# Mutations in a minibinder against an SCP2 domain-containing protein

The target was an SCP2 domain-containing protein from Actinomycetes.

Target sequence: MTDALKFFSQEWCDAAHVAVNANPAVYQGFKDPATFTNRMEFGVTGRDDLVCHLAWDRGTVVSWTPRKYDDHDLWIKVTGSLETWQQAAAGQAEGGTLLMAGQIKFTKGPMSSAIENAGALNNFLLTWGQVPTEWAV

Starting binder sequence: SGEQERAFRELVRVAKQNPLLDAMVRRNRGKFERLTADQLAFRTQILEAIKDFPPARVRELIRMMERVL

Predicted complex (target, then binder):
């Protein structure tokens, strides 16, 4: 049994990267995965020490690490509380519902594109639940 | 407050750009009026993002929003 990984640590990001790319539901949830190529930030509200950056290439994650890109290189920035991310990963709430409730917020980028890809977002966040995670960070 | 009132008027203005959104805001007026200015601005961002989506998609998104109002 693998020890729990600290949320958003490099080890956690490495495990999530593998899990997301192994789950076809994430790819299939995009409106147009073949053109989904960008850089994103996920953060924790009020915790600027808890941030990760992702690079997508045609619907597949090709890099996932704590802070890497400058703000101008990021297409979308998303924030939520630790509790919100934990609820999504546990399947206790859908990402799209959390977005409509304001528990997941876009601090940068086109919200319409995020809503169009809500299926991918839902499946992406649910896949985080496959990573044994230490949430007390 | 004046800030909250301005935010509500902006939400109504955006909602009127799509008949389905307009109807949703009208039937939930009391719930929207109890939101803070920041919450109203957030809801307006959502309405702005979806106002040009196909009607079936807008109806689905309305159901999601009404569940959390």
């Amino acid at each position: 049994m693998t020890d729990a990984l600290k949320f958003f640590s490099q080890e956690w990001c490495d495990a999530a990267h593998v899990a997301v790319n192994a789950n076809p539901a994430v790819y299939q949830g995009f409106k147009d995965p073949a053109t989904f190529t960008n850089r994103m930030e996920f953060g924790v509200t009020g915790r600027d020490d808890l941030v990760c950056h992702l690079a997508w290439d045609r619907g597949t994650v090709v890099s996932w690490t704590p802070r890497k890109y400058d703000d101008h290189d990021l297409w979308i920035k998303v924030t939520g509380s630790l509790e919100t991310w934990q609820q999504a990963a546990a399947g206790q709430a859908e990402g799209g519902t959390l977005l409509m409730a304001g528990q997941i917020k876009f601090t940068k980028g086109p919200m319409s594109s995020a809503i169009e890809n809500a299926g991918a977002l839902n499946n992406f966040l649910l896949t985080w639940g496959q990573v044994p995670t230490e949430w007390a960070v | 407050s004046g800030e909250q009132e301005r935010a509500f008027r902006e939400l109504v203005r955006v909602a009127k750009q799509n008949p389905l959104l307009d109807a949703m805001v009208r039937r939930n007026r009391g719930k929207f009026e109890r939101l803070t200015a920041d919450q109203l601005a957030f809801r307006t961002q959502i309405l702005e993002a979806i106002k040009d989506f196909p009607p079936a998609r807008v109806r689905e998104l309305i159901r999601m929003m009404e569940r959390v109002l």

All structures and binding outcomes here were computed, and none was tested by experiment.

## Design 1: F53->N

The F53->N mutant was predicted to bind less avidly than the starting design, which remained the running best. From a binder loop, F53 had rested against target S112, I115 and E116, whereas the asparagine variant could not be placed reliably on the target. A small polar amide was probably a poor substitute for the ring's broad nonpolar face.

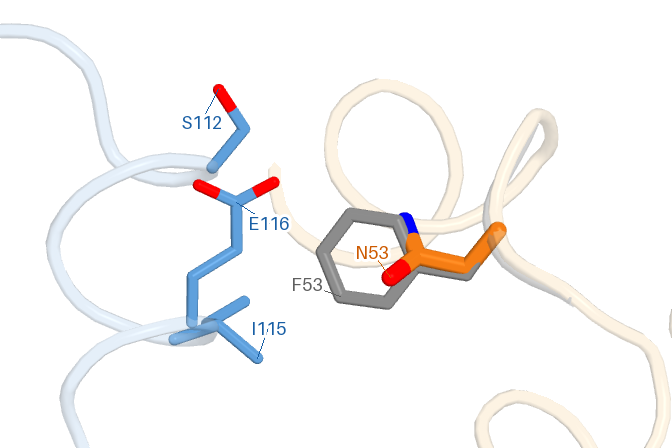
F53->N laid onto the earlier design's pose, with the old side chain gray, the new one orange and target S112, I115 and E116 blue. Here and below, any dashes link polar atoms that lie close in one sampled model; some don't hold up in repeat predictions, and the text doesn't count them.

## Design 2: K51->R

For K51->R, predicted binding held about steady, and the mutation was not kept. Neither lysine nor arginine at this position in binder helix 3 made lasting contact with the target. The swap also preserved the positive charge, so it presumably changed little that the target could sense.

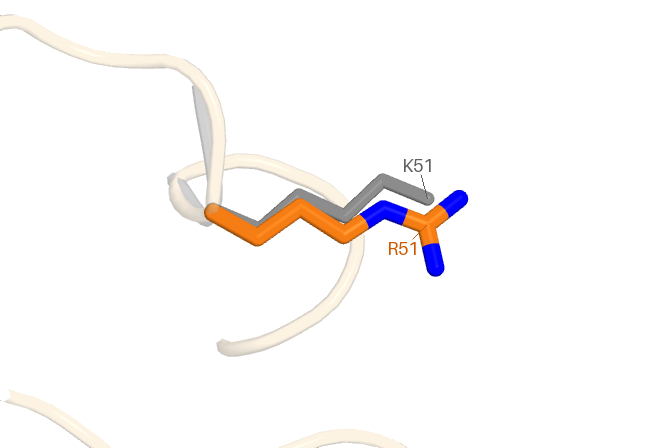
K51->R, with no target residue near enough to draw.

## Design 3: N28->Q

With N28->Q, interaction with the target was expected to be favoured, and this design became the running best. Position 28, in binder helix 2, had no stable target contact before or after, so the contacts did not explain the gain. Glutamine generally suits a helix better than asparagine and may have steadied the fold.

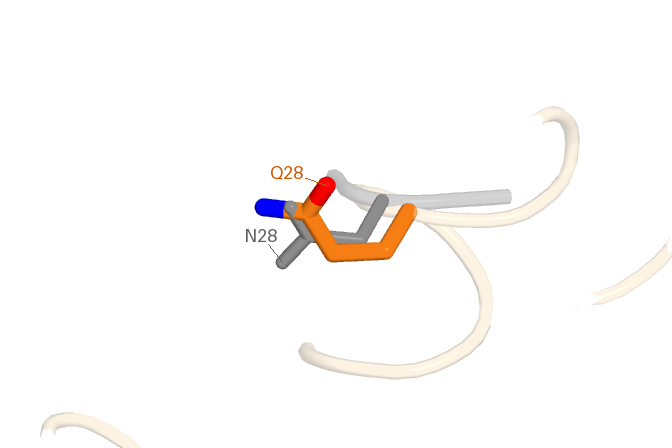
N28->Q, with no target residue within drawing range.

## Design 4: A49->S

The A49->S mutant was predicted to bind less avidly than the running best and was set aside. In binder helix 3, A49 had nestled against target M111 and S112. Serine retained only S112, and binder M65 also lost touch with target M100. A hydroxyl probably suited the nonpolar surface of target M111 less well than alanine's methyl group did.

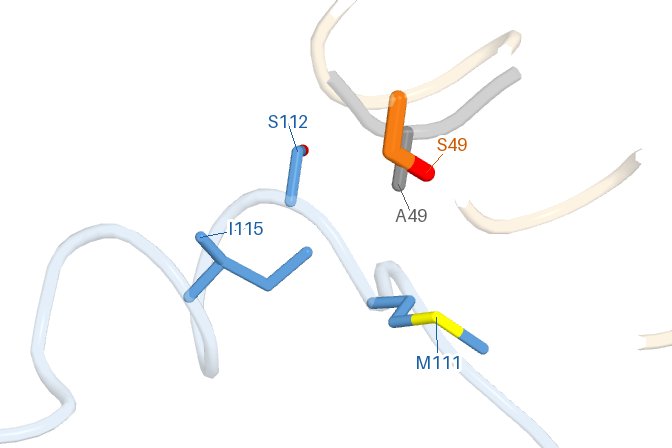
A49->S beside target M111, S112 and I115.

## Design 5: F42->I

For F42->I, computed binding was higher, and the mutation was carried forward. In the running best, F42 of binder helix 3 had lain against target L99, G102 and K105. Isoleucine kept G102 and K105, while binder I46 picked up target L99 and binder R43 reached target A101. Removing the bulky phenyl ring may have let these neighbours settle closer.

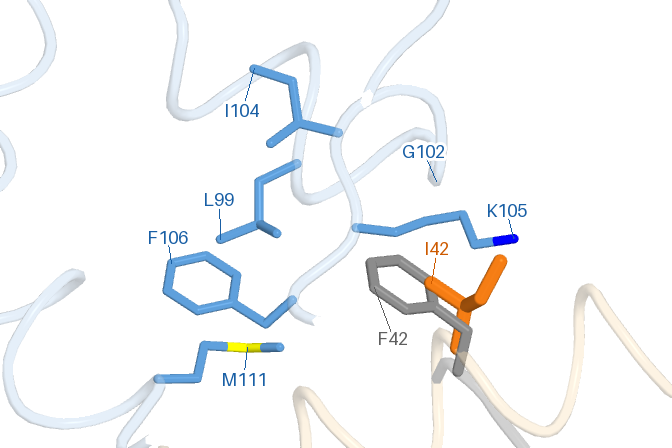
F42->I among target L99, G102, I104, K105, F106 and M111.

## Design 6: R43->H

With R43->H, the modelled interaction was strongly disfavoured, so arginine stayed. From binder helix 3, R43 had hydrogen-bonded to the backbone of target M100 and leaned on target A101. Histidine merely grazed M100. Binder I42 also lost target G102 and K105, and binder I46 lost target L99. Histidine was probably too short to supply a backbone bond that helped seat this part of the helix.

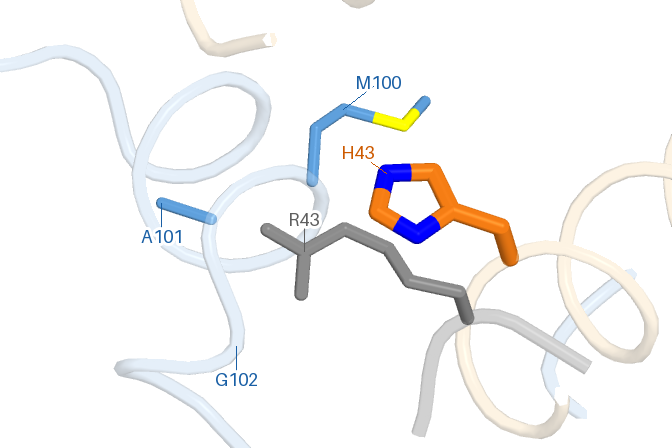
R43->H next to target M100, A101 and G102.

## Design 7: Q45->E

The Q45->E mutant was expected to bind less avidly than the running best and was dropped. Q45, in binder helix 3, had touched target M111 and hydrogen-bonded to the backbone of target F106. Glutamate kept M111 but lost the bond, plausibly because a carboxylate cannot donate a hydrogen as an amide can. Binder V68 gained target T97, but binder I42, R43 and L61 lost their packing against target K105, A101 and M100, respectively.

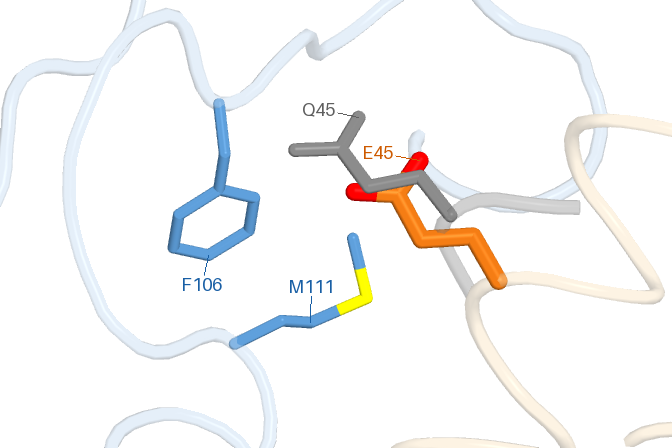
Q45->E with target F106 and M111.

## Design 8: I46->V

For I46->V, predicted binding was much lower, and the running best stood. I46 had projected from binder helix 3 into the hydrophobic patch formed by target L99, M100 and M111. Valine still met the methionines but no longer reached L99. So large a penalty for removing a single carbon suggested that this spot needed to be closely filled.

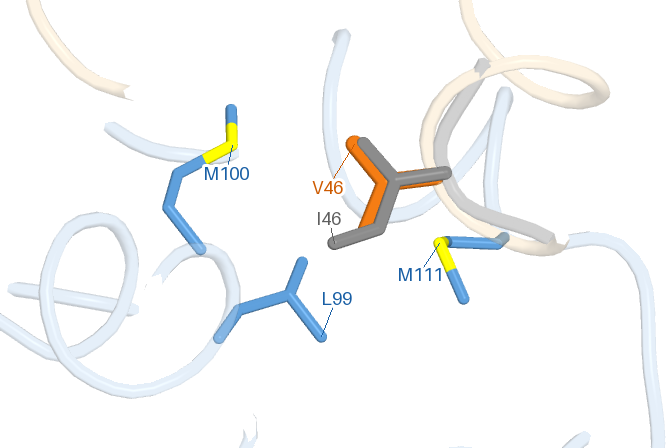
I46->V facing target L99, M100 and M111.

## Design 9: M64->H

With M64->H, interaction was predicted to be disfavoured, and methionine was retained. M64, in binder helix 4, had covered target G96 and M100, whereas histidine met only M100. Binder R43 traded its hydrogen bond to the target M100 backbone for simple packing, and binder I42 lost target G102 and K105. A rigid polar ring probably followed the surface around the glycine less well than flexible methionine.

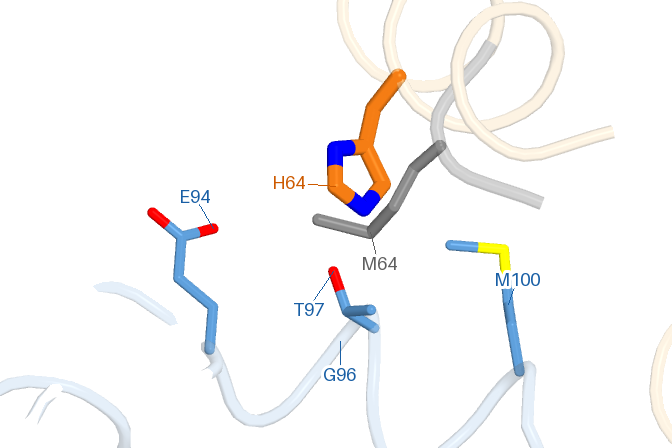
M64->H near target E94, G96, T97 and M100.

## Design 10: I46->L

The I46->L mutant was computed to bind far less avidly than the running best and was not kept. Leucine met target L99, M100 and M111 just as isoleucine had, and the only loss was between binder I50 and target I115. The different branching may have nudged helix 3 in this particular sequence, but the contacts did not account for the size of the drop.

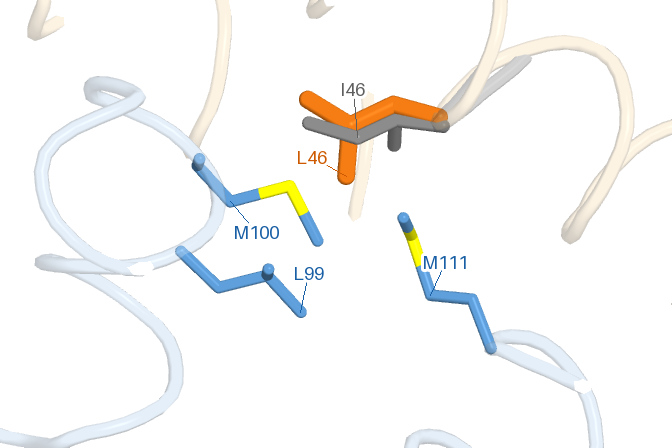
I46->L against target L99, M100 and M111.

## Design 11: E48->R

For E48->R, predicted binding was higher, making this design the running best. Neither residue at this position in binder helix 3 engaged the target consistently, and binder I50 lost its contact with target I115, so the contacts left the gain unexplained. Reversing the charge may have altered longer-range electrostatics or interactions within the binder.

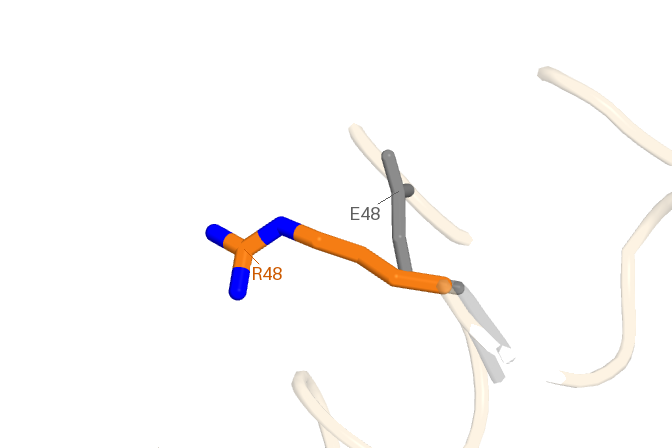
E48->R, with no target residue close enough to appear.

## Design 12: L61->P

With L61->P, the modelled interaction was heavily disfavoured, and leucine stayed. L61, in binder helix 4, had bridged target M100 and I115, but proline reached only I115. Binder R43 lost both its packing and a backbone hydrogen bond at target A101, and binder Q45 lost its bond to target F106. Binder I50 regained target I115, while binder R57 formed a salt bridge with target E116 but approached the like-charged target K31. Proline, which lacks a backbone NH, probably distorted the helix and shifted the wider interface.

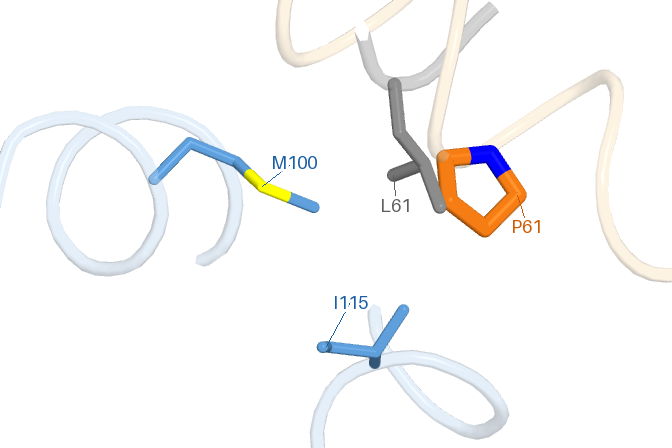
L61->P with target M100 and I115.

## Design 13: I46->S

The I46->S mutant was expected to bind far less avidly than the running best and was discarded. Where binder I46 had fitted against target L99, M100 and M111, the serine variant had no dependable placement from which to read contacts. A small polar side chain presumably left this hydrophobic patch without a partner.

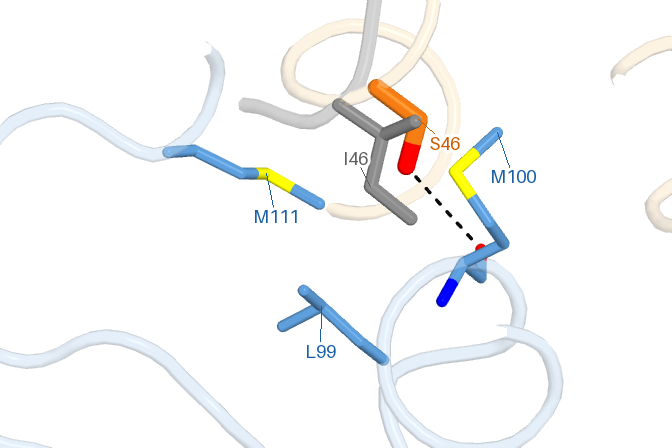
I46->S opposite target L99, M100 and M111.

## Design 14: I42->H

For I42->H, computed binding was higher, and the mutation joined N28->Q and E48->R in the running best. Histidine preserved isoleucine's contacts with target G102 and K105 and added a hydrogen bond to the backbone of target L99. Binder I50 regained target I115, although binder R43 lost its bond to the target A101 backbone and binder I46 lost target L99. Histidine's likely advantage was a ring able both to pack and to hydrogen-bond, which neither phenylalanine nor isoleucine offered.

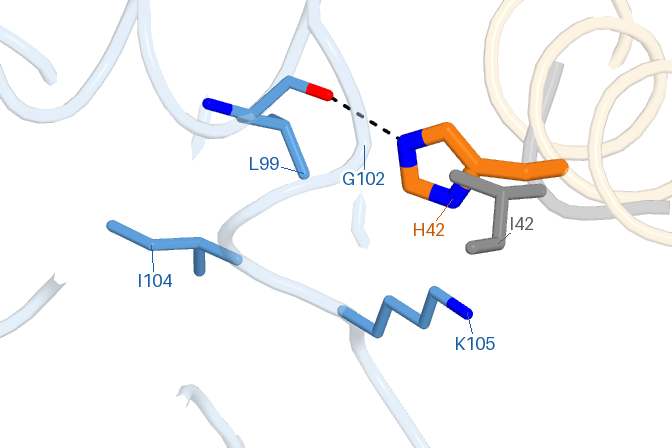
I42->H beside target L99, G102, I104 and K105.

## Design 15: F53->D

With F53->D, interaction was predicted to be strongly disfavoured, and the running best was unchanged. Aspartate in the binder loop sustained none of the ring's contacts with target S112, I115 and E116. Binder A49 also lost target M111, and target I115 lost both the packing of binder I50 and the hydrogen bond from binder R57. As with asparagine, the missing nonpolar surface was the likely cause, perhaps compounded by repulsion from target E116.

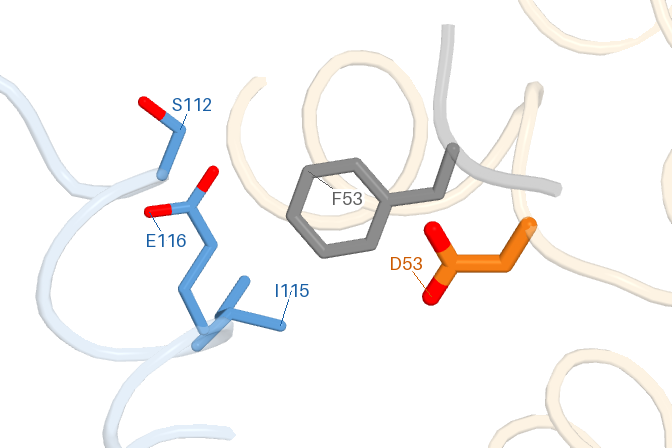
F53->D near target S112, I115 and E116.

## Design 16: I46->L

The I46->L mutant, made again on the newer sequence, was predicted to bind about as avidly as the running best and was not adopted. Binder I46 now touched only target M100 and M111, and leucine added target L99 without evident benefit. The binder had acquired E48->R and I42->H since the large drop in design 10, so tolerance of leucine apparently depended on context, though neither mutation could be singled out.

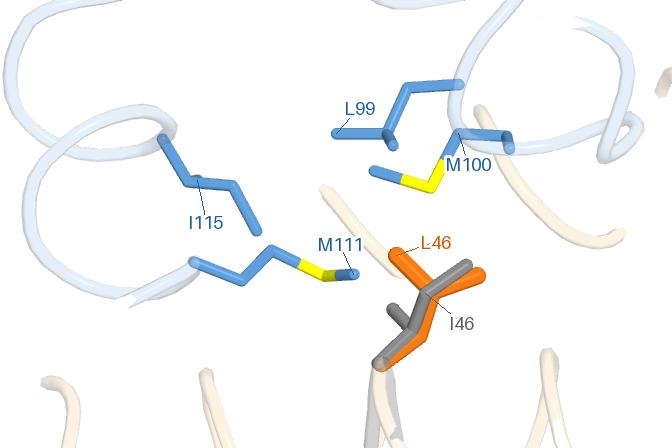
I46->L among target L99, M100, M111 and I115.

## Design 17: A49->E

For A49->E, predicted binding was lower, and alanine stayed. Binder A49 had sat against target M111 and S112. Glutamate lay along target P110 and M111 and hydrogen-bonded to the backbone of M111 and S112, while binder H42 gained target M111. However, binder F53 lost target S112 and I115, and binder M65 lost target M100. The longer, charged side chain seemed to win its bonds at the expense of more valuable packing.

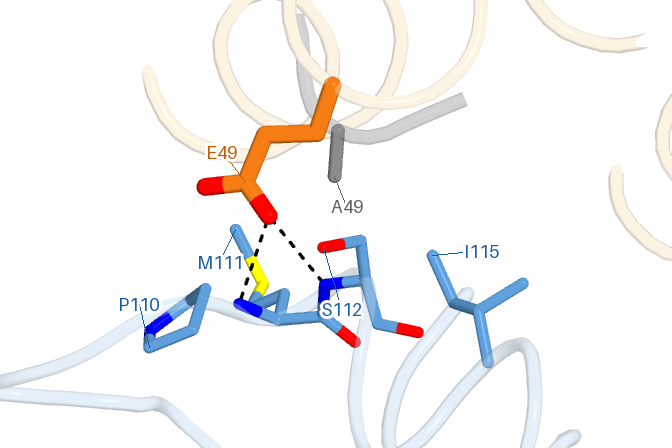
A49->E alongside target P110, M111, S112 and I115.

## Design 18: Q45->Y

With Q45->Y, the computed interaction was disfavoured, and glutamine was retained. Tyrosine still touched target M111, but its backbone hydrogen bond went to target G109 instead of F106. Together with the glutamate result, this suggested that the bond to F106 mattered and that glutamine had the reach and chemistry to make it.

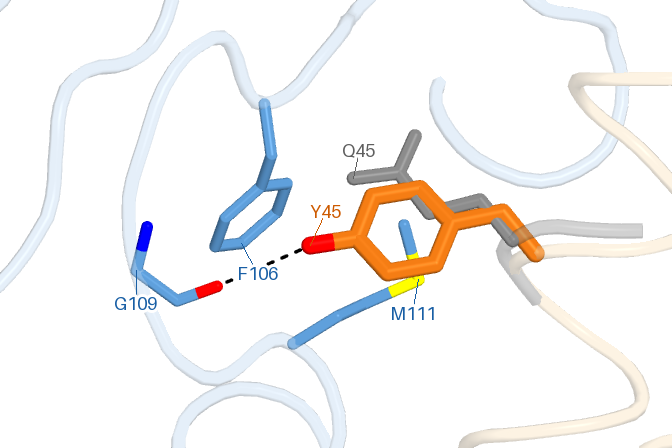
Q45->Y with target F106, G109 and M111.

## The overall best design

Design 14 was the best overall, differing from the start by N28->Q/F42->H/E48->R. It was predicted to bind far better than the starting design, and its interface was modelled with confidence.

Final binder sequence: SGEQERAFRELVRVAKQNPLLDAMVRRQRGKFERLTADQLAHRTQILRAIKDFPPARVRELIRMMERVL

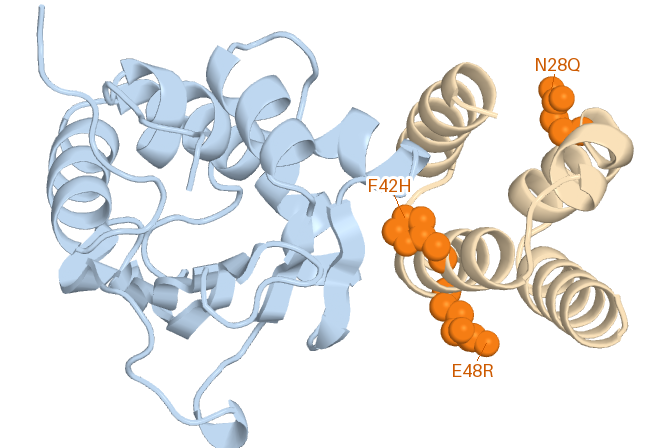
The whole final complex, with the target pale blue, the binder pale orange and the side chains changed by N28->Q/F42->H/E48->R as orange spheres.

## What the target wanted from a binder

The predictions favoured nonpolar coverage of target M100, M111 and I115, supplied by binder I46, A49 and I50 in helix 3, F53 in the loop, and L61, M64, M65 and V68 in helix 4. Among the residues tried, they preferred isoleucine at 46, with leucine tolerated in only one context, a small alanine at 49, an aromatic ring at 53, helix-compatible leucine at 61 and flexible methionine at 64.

Around that core, they favoured side chains that hydrogen-bonded to the target backbone: binder H42 to target L99, R43 to M100, and Q45 to F106. Binder R57 bonded similarly to target I115 but was never varied. Binder Q28 and R48 improved predicted binding without lasting target contact.

The predictions argued against shrinking binder position 46, putting polar or charged residues at 49, 53 or 64, introducing proline at 61, and giving up the backbone bonds of R43 or Q45. New hydrogen bonds did not appear to compensate for disturbed hydrophobic packing around F53.